The target is the bacterial UPF0235 protein DRG63_11720: MGEGKHREAKIRVKVIPGASKNQIVGLEDGLVRIKIAAPPVKGKANKTLRDYLAKRLRVKKGDIEITSGEHSRVKTVSITGMDEEEVIQVMLRAISAQNKSIS

The starting binder is a nanobody, numbered sequentially along its chain: QVQLVESGGGLVQTGGSLRLSCAASGRTFGLKLYGWFRQAPGKEREFVSSIRSSDGSTFYANSVKGRFTISRDNAKNTVYLQMNSLKAEDTAVYYCAATFSDNDDVRNRGFYYYWGQGTQVTVSS

A model of the two together, with the target as the first chain:
């Protein structure tokens, strides 16, 4: 039983910029693979990534920080108020909901 | 913070057997699926086998059914892959993987967050 306000998760994200929509596309090799609907210029992809993650995780934008890899497709992201398992469970639910879309 | 470490890979002749081990450590409580995947040179990482923690259900790729057996030892927190009747086509790096997912899409590598570094299996004639 832990206190959520002092939890912090660090996850590694692989960003695929220039996509048509923001989408968590999968997990693999300790990476969360995310398509970002923003060009890879002047930090626009990073801003969109932070906004998208804050919305998905239902935390404030200020709770999301890119702590390394700011100019790289592979980034380390810190989330205040959640632990790693909680973050990964949200990611898994997002992927699962997409895969249940039958065309 | 889960770590998976594979062992047991090596060189073996066609028709031979190997037993791979995957030791899980860290915060392993809540992991629902353990799996084995493999990657041959120039190919995509592919599903081999998985086991569900809750009921021990096992799943296999068609190419390995009847030859490979996945099992788990809860006391040792270790997953095994017994590989019999090995073929040249089984040559690959074998990866252990695990996830919090407990859904029917057990073959999808995109649901496995935790991965080991891999162990090489080479099958020669």
């Amino acid at each position: 039983m832990g206190e959520g306000k002092h939890r912090e998760a660090k996850i590694r994200v692989k960003v695929i910029p220039g996509a048509s929509k923001n989408q968590i596309v999968g997990l693999e090799d300790g990476l969360v693979r995310i398509k970002i609907a923003a060009p890879p210029v002047k930090g626009k992809a990073n801003k969109t990534l932070r906004d998208y993650l804050a919305k998905r995780l239902r935390v404030k934008k200020g709770d999301i920080e890119i702590t390394s890899g700011e100019h790289s497709r592979v980034k380390t992201v810190s989330i205040t108020g959640m632990d790693e398992e909680e973050v990964i469970q949200v990611m898994l639910r997002a992927i699962s909901a997409q895969n249940k879309s039958i065309s | 913070q889960v770590q998976l470490v594979e062992s047991g890979g090596g060189l073996v002749q066609t028709g031979g057997s190997l037993r791979l081990s995957c030791a899980a450590s860290g915060r392993t409580f809540g992991l629902k699926l353990y799996g084995w995947f493999r990657q041959a040179p120039g190919k995509e990482r592919e599903f081999v086998s998985s086991i569900r923690s809750s009921d021990g259900s096992t799943f296999y790729a068609n190419s390995v059914k009847g030859r490979f057996t996945i099992s788990r030892d809860n006391a040792k927190n270790t997953v095994y892959l017994q590989m019999n009747s090995l073929k040249a086509e089984d040559t690959a790096v074998y990866y252990c993987a695990a996830t919090f997912s407990d859904n029917d899409d057990v073959r999808n590598r995109g649901f496995y967050y935790y991965w080991g570094q891999g162990t090489q299996v080479t099958v020669s004639s």

The site pairs a target loop, including acidic Glu28 and Asp29, with a helix presenting Glu84, Glu85, Ile88 and Leu92. The nanobody meets it mainly through CDR3, helped by framework residues Arg45 and Trp115. All structures and binding effects described here are computed, not measured in a laboratory.

## Tyr113 to Ala

The binder's Tyr113, in CDR3, rests against target Leu27, Gly30, Leu31 and Ile88 and hydrogen bonds to the Gly30 backbone. Can alanine stand in?

Result: Predicted affinity decreases sharply, and the mutant cannot be placed reliably. The ring probably fills a space between loop and helix that a methyl group leaves empty.

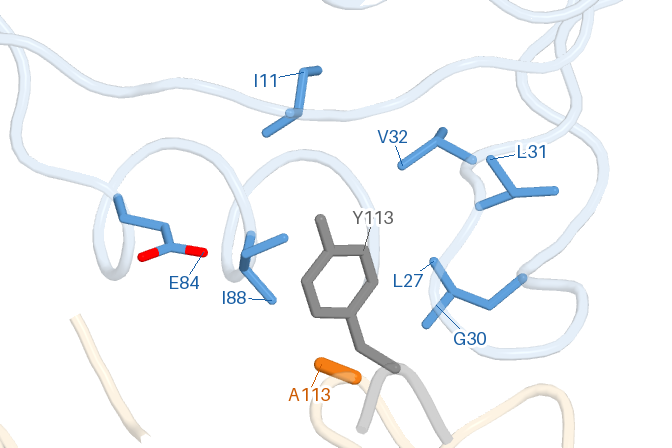
Tyr113 to Ala near target Leu27, Gly30 and Ile88, with the old side chain gray, the new one orange and target residues blue. Throughout, dashed lines are the polar contacts of just the one model drawn; the text counts only contacts that most of the models share.

## Thr99 to Val

Thr99 in CDR3 only grazes target Leu92. What happens with valine, similar in shape but nonpolar?

Result: Predicted binding is improved, and Val99 is kept. It lightly touches target Ile88 and Leu92, which likely suit a methyl better than a hydroxyl. Elsewhere, binder Gln1 meets target Glu84, and binder Phe100 loses target Gln89.

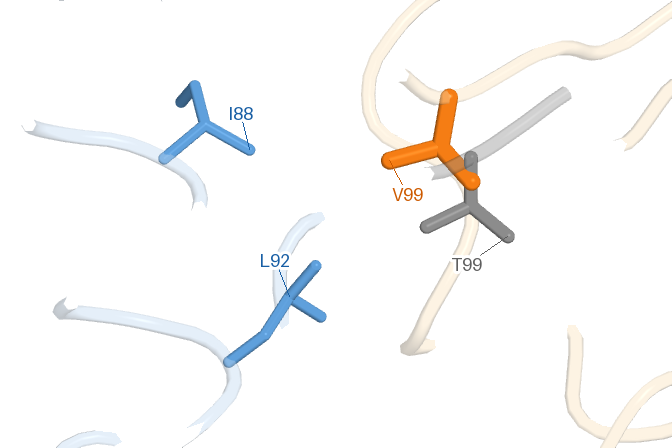
Thr99 to Val beside target Ile88 and Leu92.

## Phe100 to Val

The binder's neighboring Phe100 now leans on target Glu85. How does the smaller valine fare?

Result: Predicted affinity increases, so Val100 carries forward. It contacts both Glu85 and Ile88 of the target, suggesting that a compact side chain fits this helix better, although binder Ser101 eases away from target Leu92.

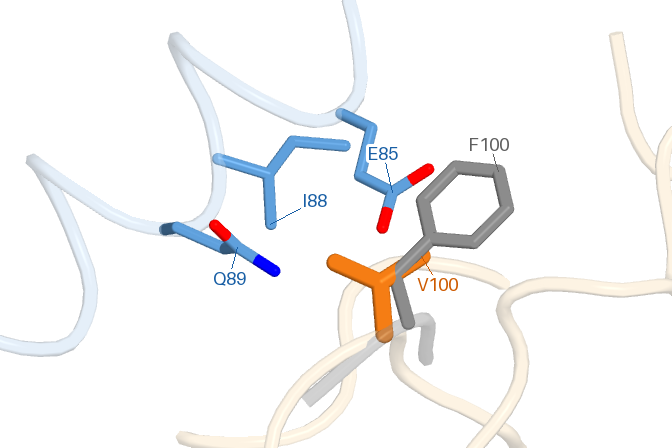
Phe100 to Val with target Glu85, Ile88 and Gln89.

## Val99 to Phe

Binder Val99 brushes target Ile88 and Leu92. What does an aromatic ring do here?

Result: The substitution is predicted to be very harmful, leaving no dependable binding pose. There is probably room for threonine or valine but not for a ring.

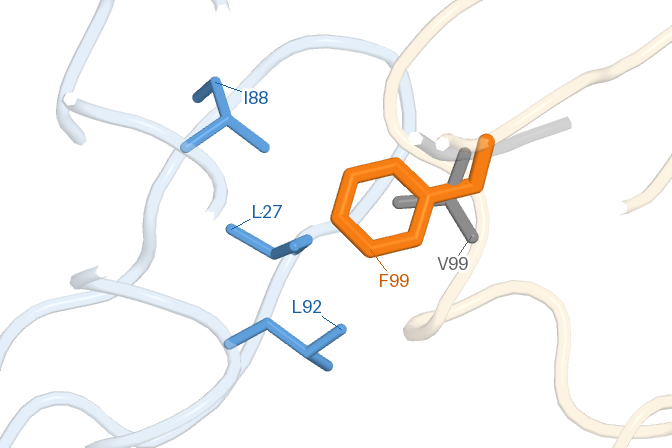
Val99 to Phe near target Leu27, Ile88 and Leu92.

## Ser101 to Thr

Ser101 in CDR3 makes faint contact with target Gln89 and Leu92. Does threonine's extra methyl matter?

Result: Predicted affinity is much lower. Thr101 settles against Leu92 and binder Tyr113 gains a hydrogen bond to target Gly30, but binder Tyr114 loses its bond to target Glu84. The branched side chain may shift CDR3 unfavorably.

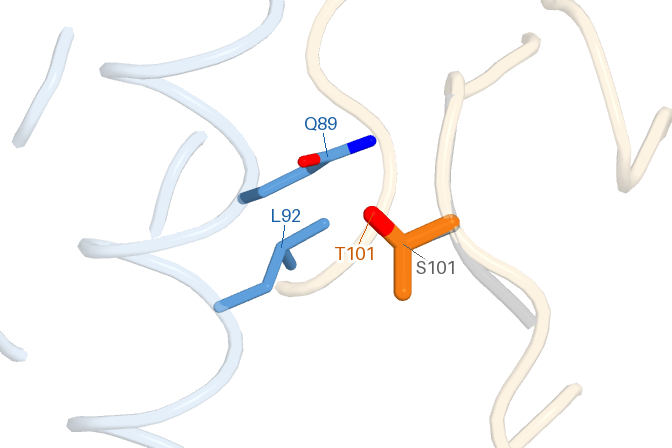
Ser101 to Thr beside target Gln89 and Leu92.

## Tyr113 to Arg

In the best design so far, Tyr113 contacts target Leu27, Gly30 and Ile88 and pairs backbones with Gly30. How does arginine compare?

Result: Predicted binding is greatly reduced, and the docking becomes uncertain. A flexible, charged chain likely suits this largely nonpolar spot poorly.

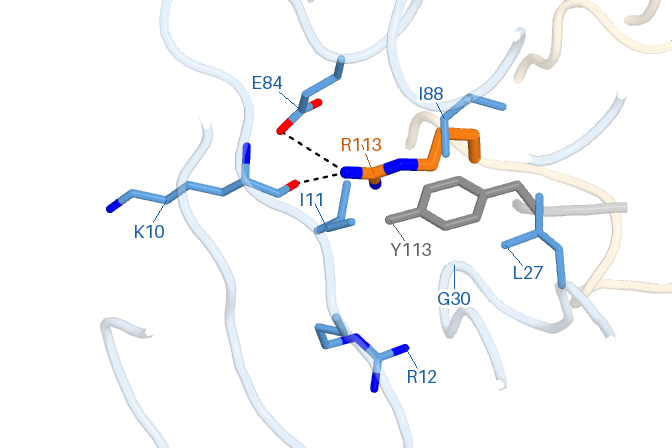
Tyr113 to Arg among target Leu27, Gly30, Glu84 and Ile88.

## Tyr113 to Val

Can hydrophobic valine take over from binder Tyr113 against target Leu27, Gly30 and Ile88?

Result: Predicted affinity decreases steeply, with no trustworthy pose. Being nonpolar seems insufficient without the ring's reach and flat shape.

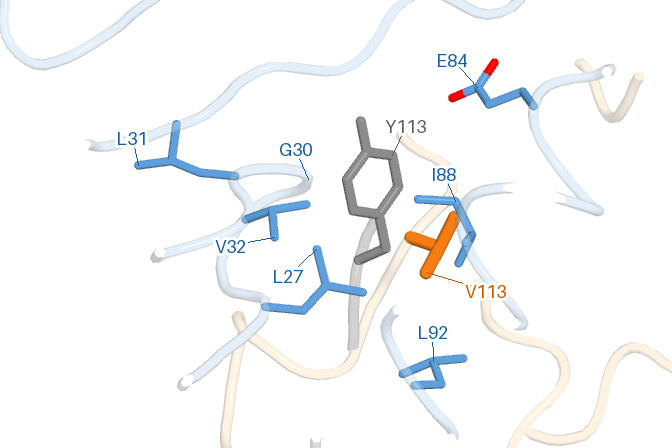
Tyr113 to Val near target Leu27, Gly30 and Ile88.

## Tyr112 to Trp

Tyr112 in CDR3 skims target Leu27, Glu28 and Asp29. What follows from enlarging it to tryptophan?

Result: The substitution is predicted to diminish binding severely. Trp112 retains only a light touch on Leu27. Such weak contacts hardly explain the drop, so the larger ring may disturb CDR3 itself.

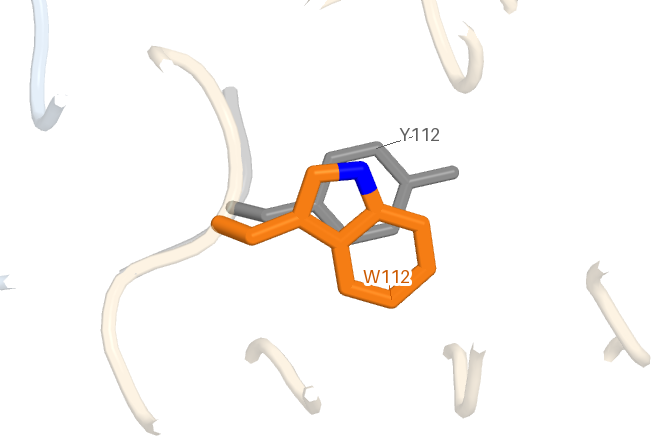
Tyr112 to Trp, with no target residue close enough to be drawn.

## Gly110 to Asn

Gly110 in CDR3 forms a backbone hydrogen bond with target Leu27. What if it becomes asparagine?

Result: This is predicted to boost binding, and Asn110 joins the best design so far. The backbone bond survives while the new residue nestles against target Gly26, whose lack of a side chain probably leaves room for it.

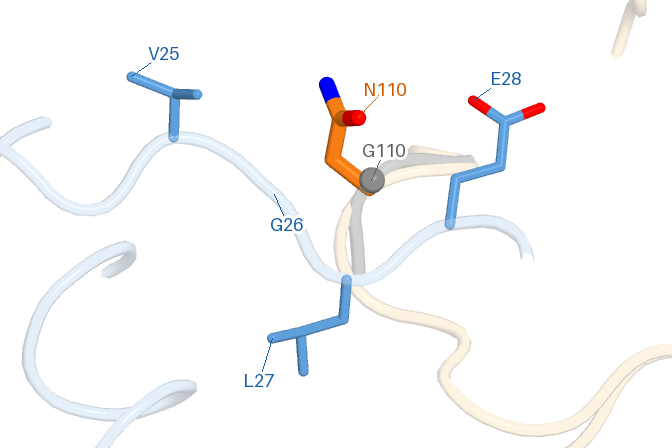
Gly110 to Asn alongside target Val25, Gly26, Leu27 and Glu28.

## Arg27 to Lys

The binder's Arg27, in CDR1, has no lasting contact with the target. Does lysine change anything?

Result: Predicted binding is unchanged, and arginine stays. Lys27 makes no steady contact either, consistent with a position outside the interface.

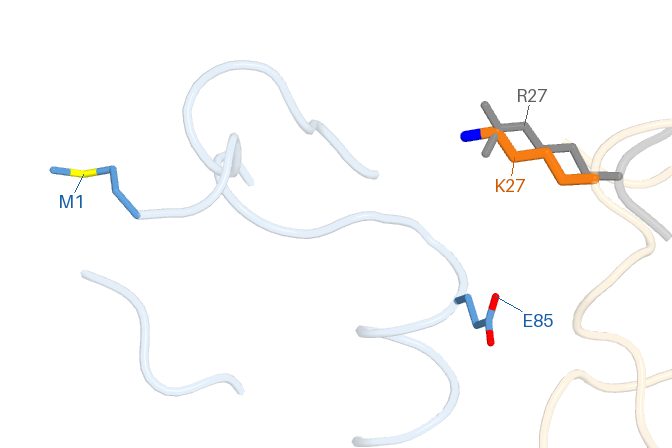
Binder Arg27 to Lys, with target Met1 and Glu85.

## Asn103 to Ile

Asn103 in CDR3 also lacks a stable target contact. What is the effect of isoleucine?

Result: Predicted affinity is higher, and Ile103 is adopted. It forms no steady contact, and binder Tyr114 loses its packing against target Ile88, so the contacts do not explain the gain.

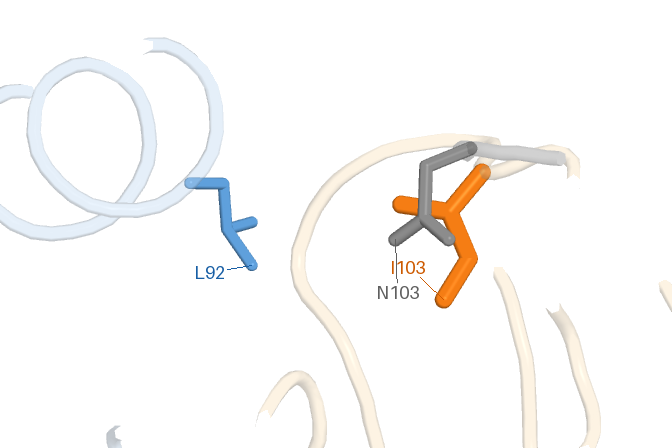
Asn103 to Ile near target Leu92.

## Tyr114 to Asp

Tyr114 in CDR3 lies against target Glu84 and hydrogen bonds to it. How does aspartate do?

Result: Predicted binding is strongly reduced, and no reliable pose emerges. Aspartate removes the ring and the hydrogen bond donor, and its negative charge probably repels Glu84.

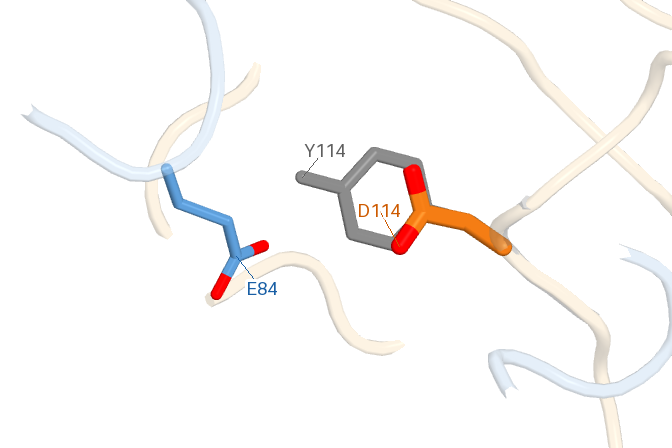
Tyr114 to Asp near target Glu84, with the mutant laid onto the earlier design's pose.

## Ser101 to Gly

Binder Ser101 still sits at the fringe of target Gln89 and Leu92. What if glycine replaces it?

Result: The substitution is predicted to be harmless but brings no advantage, so serine remains. Gly101 grazes Leu92, while binder Val100, Ile103 and Tyr113 gain contacts with target Gln89, Leu92 and Glu84, respectively. Given the threonine mutant, smallness seems to matter more here than a hydroxyl.

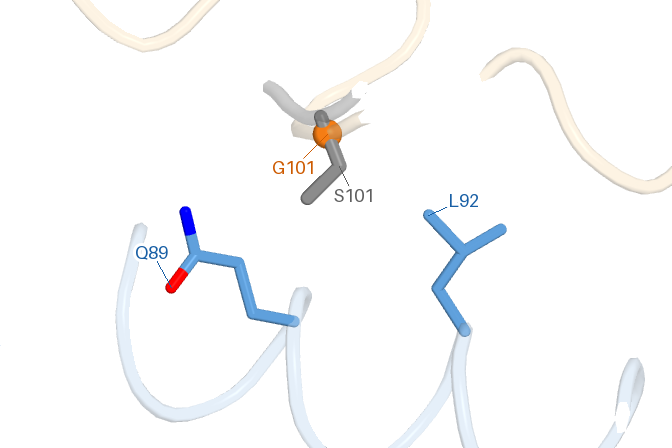
Ser101 to Gly beside target Gln89 and Leu92.

## Arg109 to Gly

Arg109 in CDR3 lies along target Glu28 and forms a salt bridge with it. What does glycine do in its place?

Result: Predicted affinity decreases. Gly109 scarcely reaches Glu28. Binder Arg45 now presses against that glutamate and binder Asn110 hydrogen bonds to target Arg33, but these apparently cannot repay the lost salt bridge.

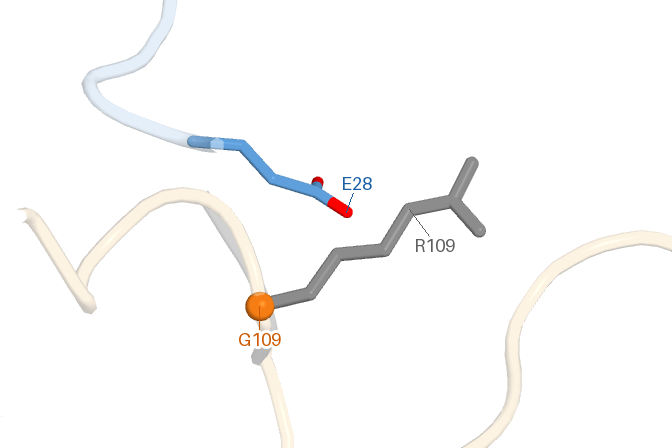
Arg109 to Gly opposite target Glu28.

## Arg109 to Lys

Can lysine fill the role of binder Arg109 at target Glu28?

Result: Predicted affinity holds steady, and arginine is retained. Lys109 preserves both the packing and the salt bridge, suggesting that either long, positive side chain will serve.

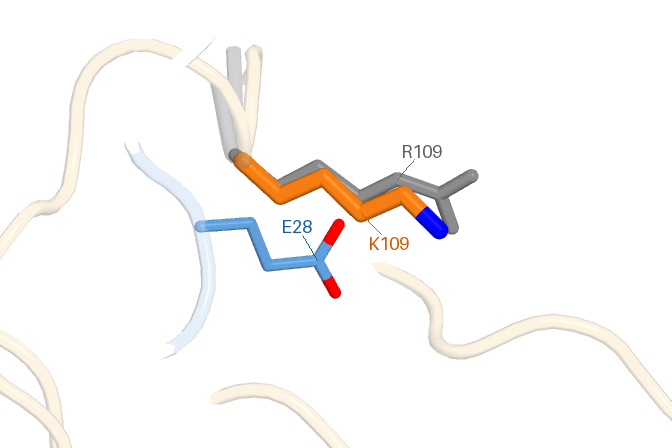
Arg109 to Lys opposite target Glu28.

## Tyr113 to His

Binder Tyr113 now touches target Glu84 as well as Leu27, Gly30 and Ile88. Will histidine's ring do the same job?

Result: Predicted affinity is far lower. His113 loses Glu84 but keeps the other contacts and the backbone bond to Gly30, while binder Tyr114 regains target Ile88. With so much preserved, the likely shortfall is that a smaller, more polar ring fills the space less well.

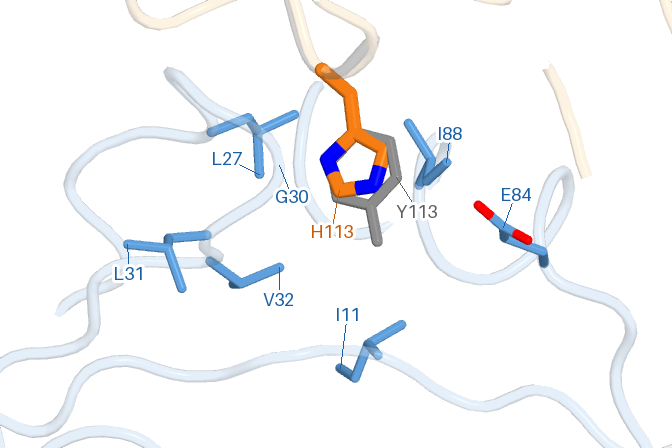
Tyr113 to His among target Leu27, Gly30, Glu84 and Ile88.

## Val100 to Thr

Binder Val100 contacts target Glu85 and Ile88, and its backbone hydrogen bonds to Gln89. How does the more polar threonine compare?

Result: Predicted binding is essentially unchanged, so valine stays. Thr100 keeps only Glu85, and binder Val99 loses its packing on target Leu92. New contacts from binder Ile103 to Leu92 and binder Tyr114 to Ile88 may compensate.

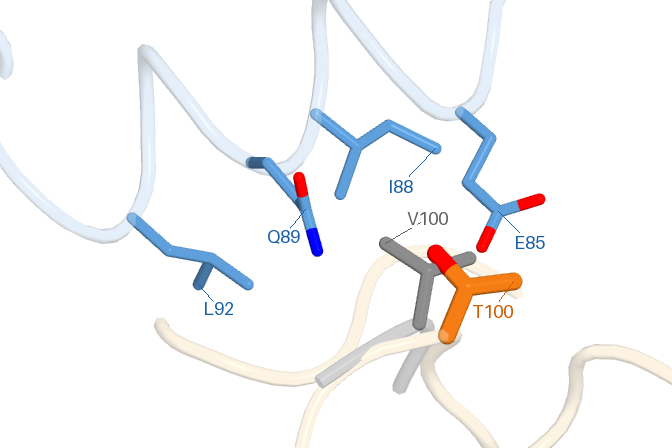
Val100 to Thr with target Glu85, Ile88, Gln89 and Leu92.

## What this target wants

The best design overall combines Thr99 to Val, Phe100 to Val, Asn103 to Ile and Gly110 to Asn. Its interface is modelled with confidence, and its predicted affinity is much higher than at the start.

Final sequence: QVQLVESGGGLVQTGGSLRLSCAASGRTFGLKLYGWFRQAPGKEREFVSSIRSSDGSTFYANSVKGRFTISRDNAKNTVYLQMNSLKAEDTAVYYCAAVVSDIDDVRNRNFYYYWGQGTQVTVSS

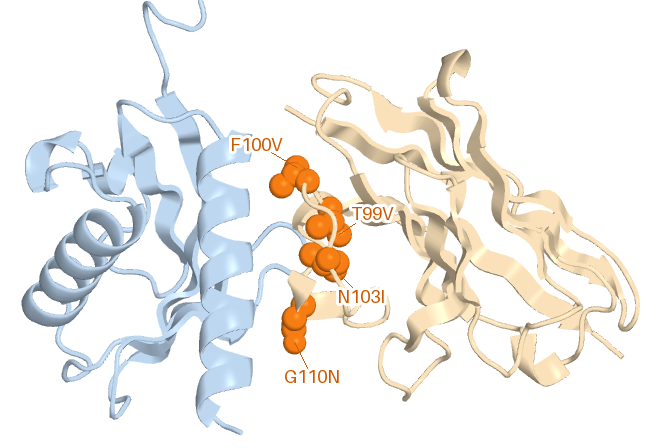
The final complex, with the target pale blue, the binder pale orange and side chains that differ from the start as orange spheres.

The predictions favor two binder tyrosines: Tyr113 between the target's loop and helix, and Tyr114 hydrogen bonding to target Glu84. Along the target loop, they favor arginine or lysine at binder position 109 for Glu28, and Asn110 against Gly26. Binder Arg45 and Trp115 also engage target Glu28 and Asp29, and binder Phe111 covers target Leu92 and Ile95, though none of the three was varied.

Facing the helix, compact binder side chains fare best: valine at 99, valine or threonine at 100, and serine or glycine at 101. Isoleucine at 103 is favored for unclear reasons. The predictions argue against rings at 99 and 100, threonine at 101, tryptophan at 112, aspartate at 114, removing the side chain at 109, and every replacement tried for Tyr113.